# Substitutions in a nanobody designed against ribosomal protein L30

Target, 50S ribosomal protein L30 from Alphaproteobacteria: MGTIKVTQVKSPIGRRKDQRETLVGLGLNKLHRTRVLADNPATRGRVEKVKHLVVFETLDGAETAKG

Starting nanobody: EVQLVESGGGLVQPGGSLRLSCAASGRTSSLALMAWFRQAPGQEREFVAGIGLFGGDTLYADSVRGRFTNSRDNSKNTLYLQMNSLRAEDTAVYYCAASRTGSPDLEYRPSFYKYWGQGTLVTVSS

This is the structural model for those sequences.
């Protein structure tokens, strides 16, 4: 099962209410906070909506390739 | 690991159109961003267009906005670049690039992308 690691790197101050609410829905309520979330369409959509405020990385550990 | 293979390059007259394809294979479920860069002789690679694989939103360099359309096949990790109204200055090797990460303000930089294709040459000439 894949996951998405998301870290808030920009403040939502001055951003639209829906963007701030999306961050809160992801569990991102403080600058530099990191959450690991399930990788599904709903989560991907939320991350995309706030992509300008976060750094994110997909983690698909079940499919880690070996050299 | 991810392999990217570009195709669709060629010779085209000014004002013409060309569609580039970038096929991704391997661990493609981990990709979050794909982008097109181009490099003309004697120049640095420059960002052309990018697409977020979560929502499909696209971002374009000012020099190509309105002429190029970036898109992807929902059933494949295949990225397309539809290039219309081509000009001589669009002549370059076009590269597909991909990243597992997304970050504000870094998407335009070649150093942000881990995976790169071999390039496909586009020549716009009379």
């Amino acid at each position: 099962m894949g996951t998405i690691k998301v870290t808030q790197v920009k403040s939502p101050i001055g951003r639209r209410k829906d963007q701030r609410e999306t961050l809160v829905g992801l569990g991102l309520n403080k600058l530099h906070r990191t959450r690991v979330l399930a990788d599904n369409p709903a989560t991907r959509g939320r991350v995309e909506k706030v992509k300008h405020l976060v750094v994110f990385e997909t983690l698909d550990g079940a499919e880690t390739a070996k050299g | 690991e991810v392999q990217l293979v570009e195709s669709g390059g060629g010779l085209v007259q000014p004002g013409g159109s060309l569609r580039l394809s970038c096929a991704a294979s391997g661990r493609t479920s981990s990709l979050a961003l794909m982008a097109w860069f181009r490099q003309a002789p004697g120049q640095e690679r420059e960002f052309v267009a990018g697409i977020g694989l979560f929502g499909g939103d696209t971002l374009y360099a000012d020099s190509v906005r309105g002429r190029f359309t970036n898109s992807r096949d929902n059933s494949k990790n295949t990225l397309y670049l539809q290039m219309n109204s081509l000009r001589a200055e669009d002549t370059a090797v076009y590269y597909c690039a991909a990243s597992r990460t997304g970050s504000p303000d870094l998407e335009y930089r070649p150093s942000f992308y881990k995976y790169w294709g071999q390039g496909t040459l586009v020549t716009v000439s009379s």

The target site combines a helical face (Arg44, Val47, Glu48, Lys51, His52), a strand running from Val54 to Leu59, and the loop residues Lys10 and Asp60. All three of the nanobody's binding loops, CDR1 to CDR3, reach it. Numbering is sequential along each chain and follows no antibody scheme.

All structures and effects on binding are computed from predictions of the interface, and none is measured. Each trial alters the best nanobody so far, called the parent, and is compared with it.

## Trial 1: leucine in place of Arg100

Arg100 in CDR3 forms a salt bridge with target Glu57 and a backbone-to-backbone hydrogen bond with target Thr58. The leucine variant, modelled in complex with the target, is seemingly no different as a binder, and the parent stays. Leu100 loses the salt bridge but keeps the backbone bond, suggesting that the charge pair is dispensable.

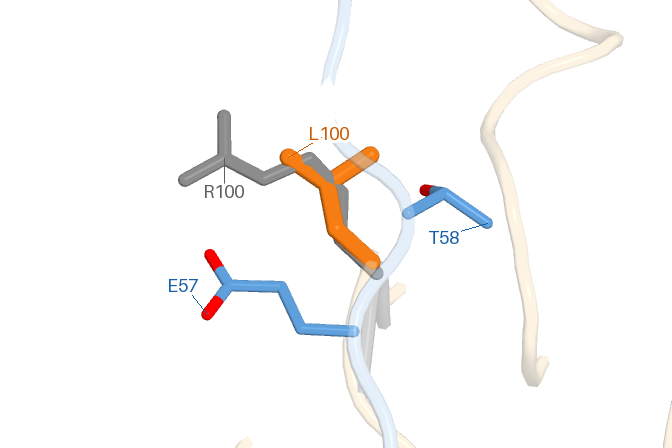
Leucine (orange) in place of Arg100 (gray), with target Glu57 and Thr58 (blue). These views use one predicted model apiece and draw its polar contacts as dashes; only those that persist from model to model count as bonds in the text.

## Trial 2: serine in place of Leu31

Leu31 in CDR1 only grazes target Thr58. What serine does here is reduce predicted binding, so it is dropped. The variant cannot be placed reliably on the target. So slight a contact hardly explains this, although leucine may support the loop's shape.

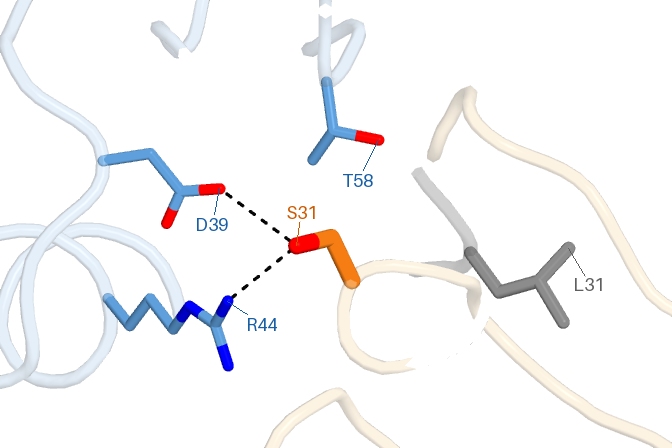
Serine in place of Leu31, with target Asp39, Arg44 and Thr58.

## Trial 3: isoleucine in place of Leu33

Leu33 in CDR1 makes no consistent target contact. Isoleucine is predicted to be neutral for binding, and the parent is retained. Ile33 also stays off the target, which fits a conservative exchange outside the interface.

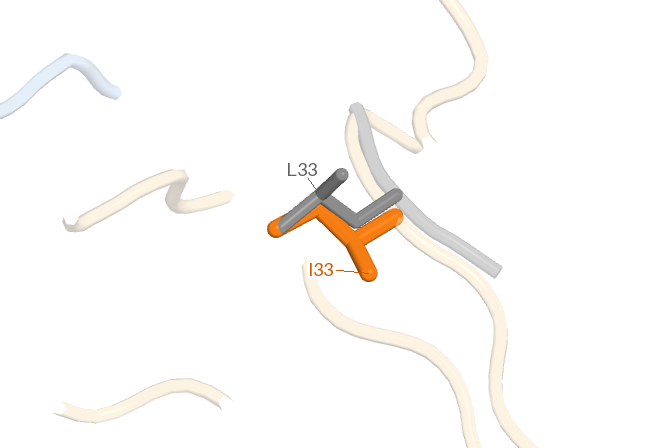
Isoleucine in place of Leu33, with no target residue near enough to draw.

## Trial 4: leucine in place of Phe54

Phe54 in CDR2 lies between helix and strand, against target Ile4, Arg44, Val47, Glu48, Phe56 and Thr58. The modelled leucine variant appears to bind more weakly and is discarded. Its position on the target is uncertain. Leucine remains hydrophobic, so its shape may suit this patch less well, at least in this parent.

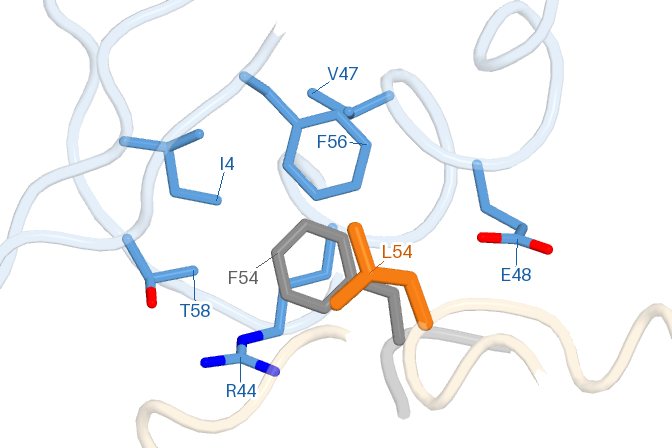
Leucine in place of Phe54, with target Ile4, Arg44, Val47, Glu48, Phe56 and Thr58.

## Trial 5: asparagine, serine, methionine and glutamate in place of Gly52, Leu53, Phe54 and Gly102

In CDR2, Gly52 and Leu53 lack stable target contacts, while Phe54 covers the patch between helix and strand. Gly102 in CDR3 hydrogen bonds to the backbone of target Phe56. Together, the substitutions sharply reduce predicted binding, and none is kept. No dependable complex emerges. Altered packing or the loss of flexible glycines could contribute, but the effects cannot be separated.

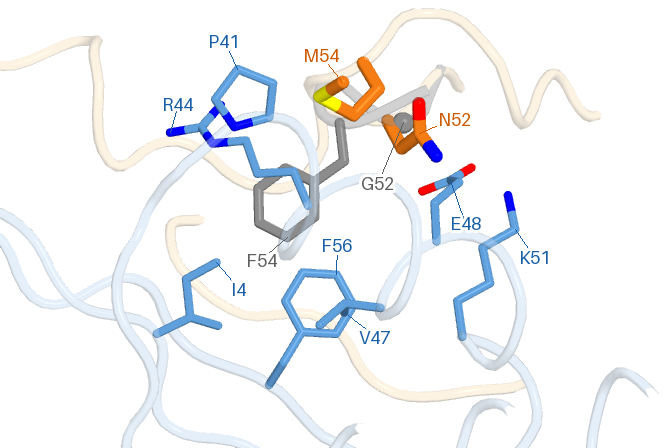
Methionine in place of Phe54 and asparagine in place of Gly52, overlaid on the parent's pose, with target residues including Arg44, Glu48, Lys51 and Phe56.

## Trial 6: isoleucine in place of Leu53

Leu53 adjoins binder Phe54 but has no lasting hold on the target. Relative to the parent, isoleucine is predicted to be detrimental to binding, so leucine stays. The variant has no well-defined binding mode. Contacts do not explain the loss, though branching nearer the backbone might disturb CDR2.

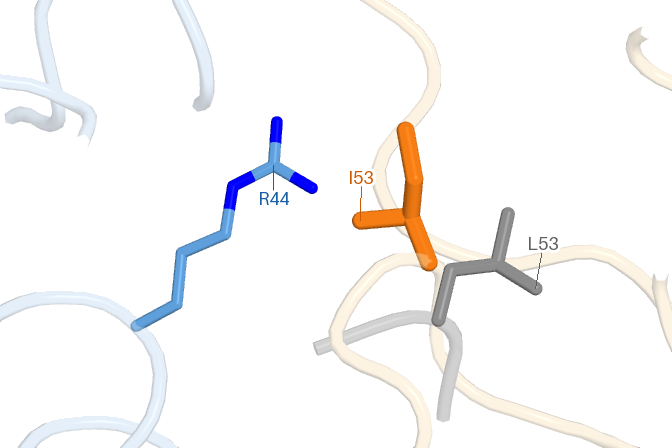
Isoleucine in place of Leu53, with target Arg44.

## Trial 7: tryptophan in place of Phe54

The Phe54 ring rests on the target patch that includes Ile4, Val47 and Phe56. Modelled with the target, the tryptophan variant is seemingly a stronger binder, and it becomes the parent. Trp54 meets target Ile4, Arg44, Val47, Phe56 and Thr58, but no longer lies against Glu48. Its broader ring plausibly covers the nonpolar surface more fully.

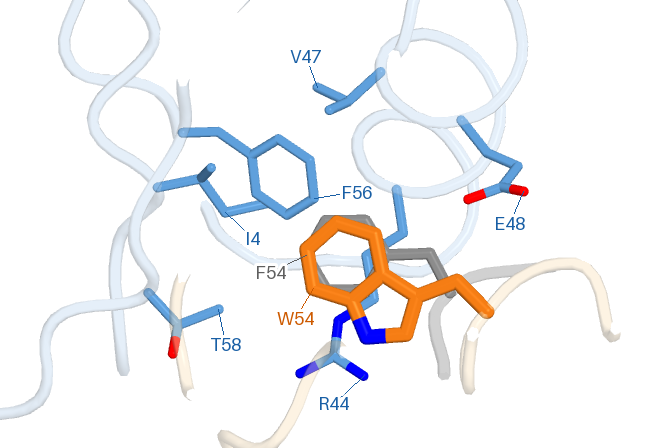
Tryptophan in place of Phe54, with target Ile4, Arg44, Val47, Glu48, Phe56 and Thr58.

## Trial 8: threonine, aspartate, serine and leucine in place of Ser29, Thr101, Gly102 and Tyr115

The backbones of Ser29 in CDR1 and Gly102 in CDR3 hydrogen bond to target Arg44 and Phe56, respectively. Also in CDR3, Thr101 leans on target Glu57, and Tyr115 has no regular target partner. These substitutions greatly reduce predicted binding and are dropped. The new contacts are unresolved. Asp101 might repel target Glu57, but that effect is not isolated.

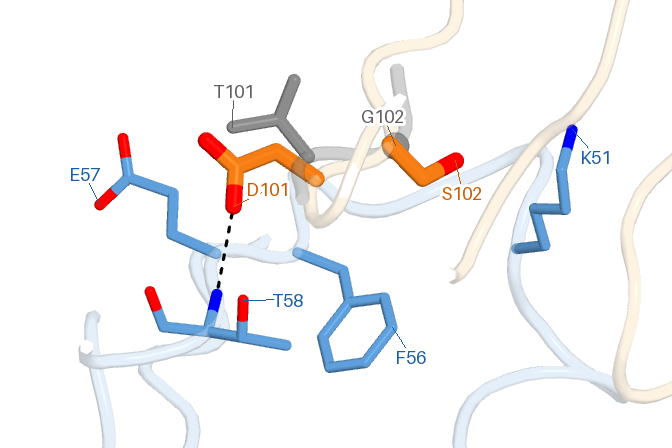
Serine in place of Gly102 and aspartate in place of Thr101, with target Lys51, Phe56, Glu57 and Thr58.

## Trial 9: leucine in place of Phe112

Phe112 in CDR3 makes no sustained contact with the target. Leucine is predicted to benefit binding and is carried forward. Leu112 does not engage the target either, so contacts leave the gain unexplained. An indirect effect on loop shape is possible.

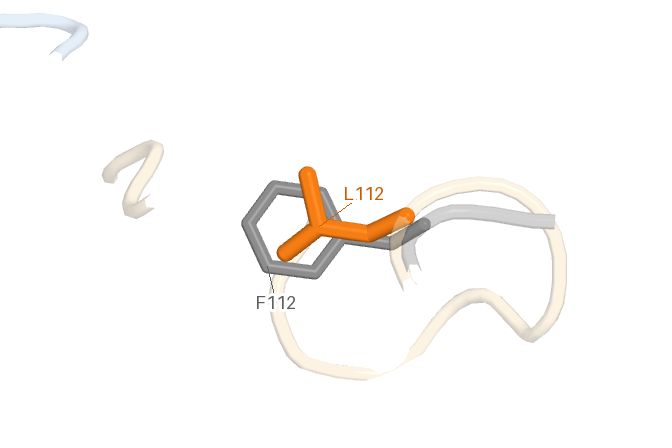
Leucine in place of Phe112, with no target residue near enough to draw.

## Trial 10: arginine, glycine, methionine and glutamine in place of Ala32, Trp54, Thr101 and Asp105

Ala32 in CDR1 touches target Phe56, as does Trp54 within its wider patch. In CDR3, Thr101 brushes target Val55, Phe56 and Glu57, and Asp105 forms a salt bridge with target Lys10. The modelled variant seems a far weaker binder and is discarded. It finds no convincing placement. Glycine removes the large hydrophobic side chain and glutamine the pairing charge, but no single substitution can be blamed.

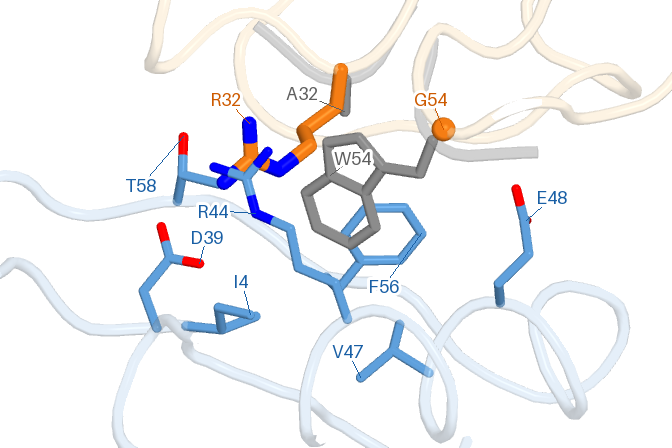
Glycine in place of Trp54 and arginine in place of Ala32, overlaid on the parent's pose, with target residues including Ile4, Arg44, Val47 and Phe56.

## Trial 11: phenylalanine in place of Gly102

Gly102 pairs with target Phe56 through a backbone hydrogen bond. What phenylalanine does in this parent is reduce predicted binding, so glycine stays. Phe102 keeps that bond and lies against target Lys51 and Phe56, while binder Pro104 gains contact with target Val55. The added contacts do not explain the loss, which may reflect strain in accommodating the ring among these neighbours.

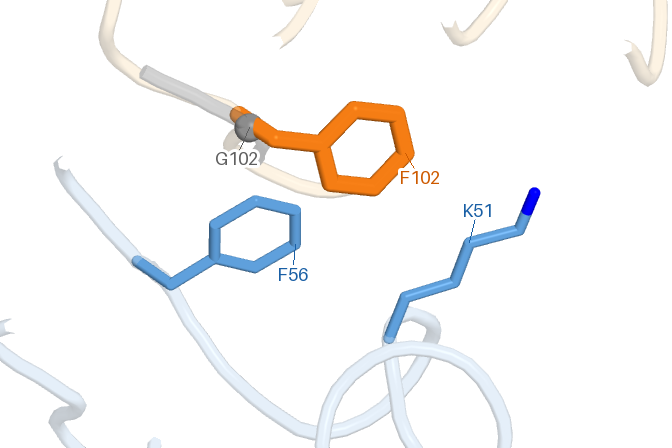
Phenylalanine in place of Gly102, with target Lys51 and Phe56.

## Trial 12: aspartate in place of Gly52

Gly52 in CDR2 has no persistent target contact. Aspartate is expected to be detrimental to binding and is not adopted. Asp52 forms a salt bridge with target Lys51 but also approaches target Glu48. Repulsion between the acids, or lost backbone freedom, may outweigh the new pairing.

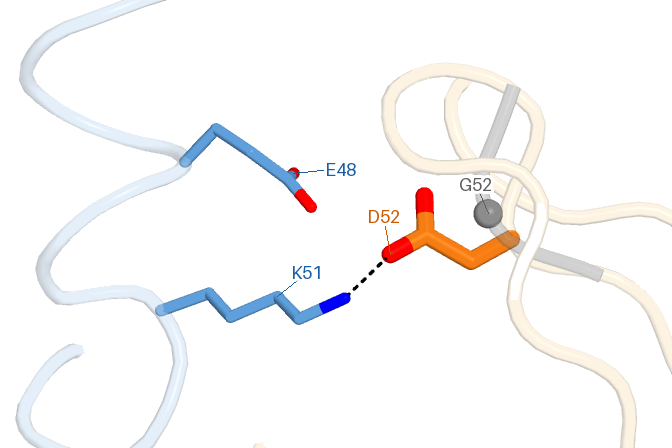
Aspartate in place of Gly52, with target Glu48 and Lys51.

## Trial 13: threonine in place of Asp57

Asp57 in CDR2 sits near target Glu48 and forms a salt bridge with target Lys51. The threonine variant, as modelled, is seemingly a weaker binder, and the parent stands. Thr57 offers Lys51 only a hydrogen bond. At this position, the salt bridge appears worth more than relief from the nearby like charge.

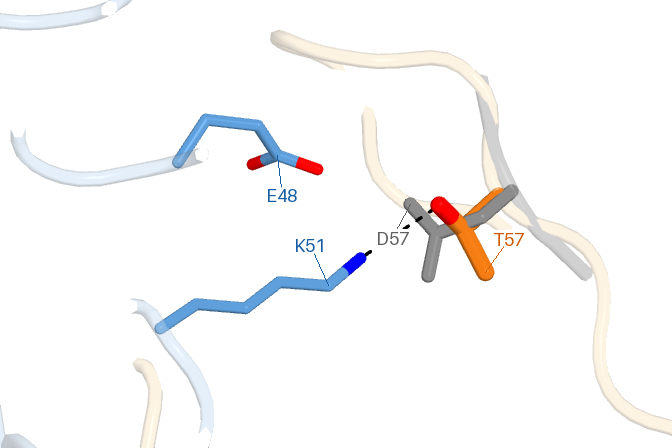
Threonine in place of Asp57, with target Glu48 and Lys51.

## Trial 14: valine, isoleucine, phenylalanine and threonine in place of Ala32, Trp54, Gly102 and Pro104

Ala32, Trp54 and Gly102 converge on target Phe56, while Pro104 in CDR3 rests against target Val9, Lys10 and His52. What the combination does is boost predicted binding, and it becomes the parent.

Val32 touches target Phe56, and Ile54 meets target Arg44, Glu48 and Phe56. Phe102 keeps the backbone bond and lies against target Lys51 and Phe56. Thr104 contacts target His52, and binder Arg100 loses its salt bridge with target Glu57. Because Phe102 alone is unfavorable, the gain appears to depend on one or more of the accompanying substitutions. A smaller residue 54 or the removal of proline might let the loops settle around Phe56, but neither is tested separately.

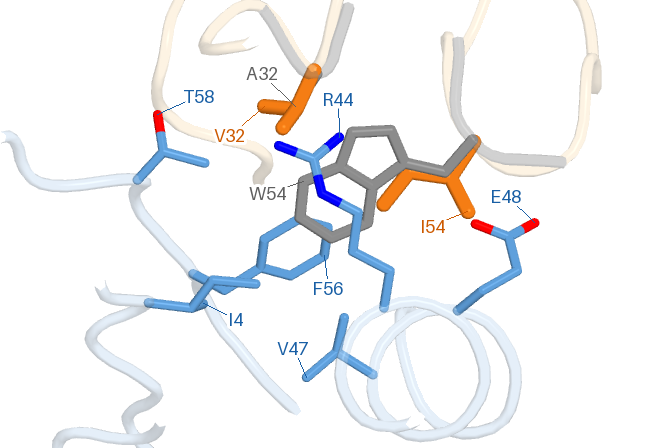
Isoleucine in place of Trp54 and valine in place of Ala32, with target Ile4, Arg44, Val47, Glu48, Phe56 and Thr58.

## Trial 15: isoleucine in place of Gly55

Gly55 in CDR2 makes glancing contact with target Glu48. Isoleucine is predicted to be strongly detrimental to binding and is rejected. Ile55 presses against Glu48. A bulky nonpolar group may shield that acid from water or distort a turn that needs glycine.

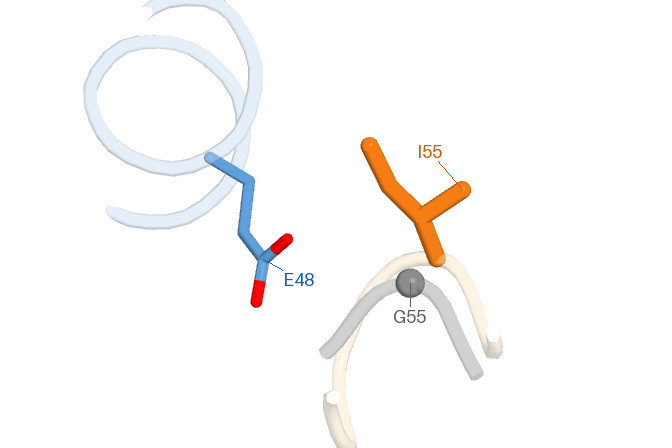
Isoleucine in place of Gly55, with target Glu48.

## Trial 16: asparagine, tyrosine, methionine and aspartate in place of Ser29, Val32, Gly55 and Arg100

Ser29 and Arg100 hydrogen bond to target Arg44 and Thr58, respectively. Val32 touches target Phe56, and Gly55 skims target Glu48. The modelled variant appears to bind much more weakly, so the parent remains. Its contacts cannot be assigned with confidence. Crowding by Tyr32 or Met55, or repulsion between Asp100 and target Glu57, could each contribute.

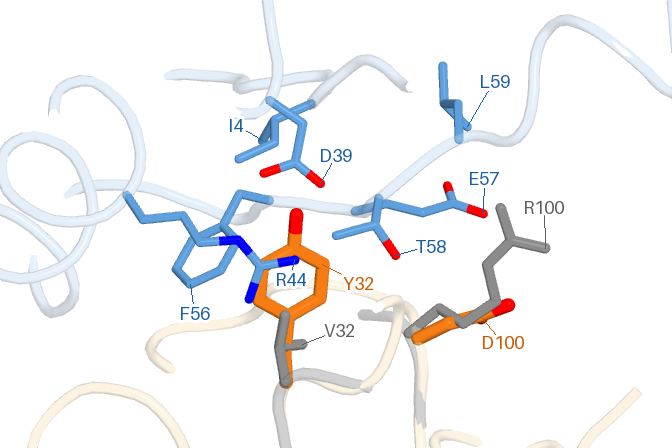
Aspartate in place of Arg100 and tyrosine in place of Val32, overlaid on the parent's pose, with target residues including Arg44, Phe56, Glu57 and Thr58.

## The resulting design

The best design overall comes from trial 14: EVQLVESGGGLVQPGGSLRLSCAASGRTSSLVLMAWFRQAPGQEREFVAGIGLIGGDTLYADSVRGRFTNSRDNSKNTLYLQMNSLRAEDTAVYYCAASRTFSTDLEYRPSLYKYWGQGTLVTVSS

It carries Val32, Ile54, Phe102, Thr104 and Leu112. Its interface is confidently modelled, and it is predicted to bind far better than the starting nanobody.

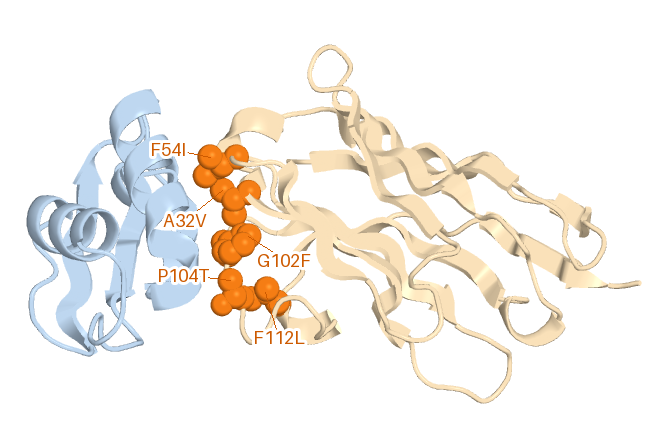
The final complex, with the target pale blue, the binder pale orange and side chains that differ from the start as orange spheres.

The predictions favor hydrophobic side chains around target Phe56, supplied by binder positions 32, 54 and 102. Position 32 accepts the small alanine or valine. At position 54, tryptophan outperforms phenylalanine and leucine falls short of it, while isoleucine serves in combination with Val32, Phe102 and Thr104. Phe102 is favored only within that set.

Around this core, the binder's backbone hydrogen bonds to target Arg44 from position 29, to Thr58 from positions 30 and 100, and to Phe56 from position 102. Binder Ser103 and Thr104 rest on target Val55 and His52. An acid is favored at position 57, facing target Lys51. Asp105 retains its pairing with target Lys10, though it is never tested alone, whereas the charge of Arg100 seems optional.

Outside the contact surface, the predictions favor leucine at positions 53 and 112. They argue against serine at 31, an acid at 52 and, most strongly among single substitutions, bulk in place of Gly55 beside target Glu48.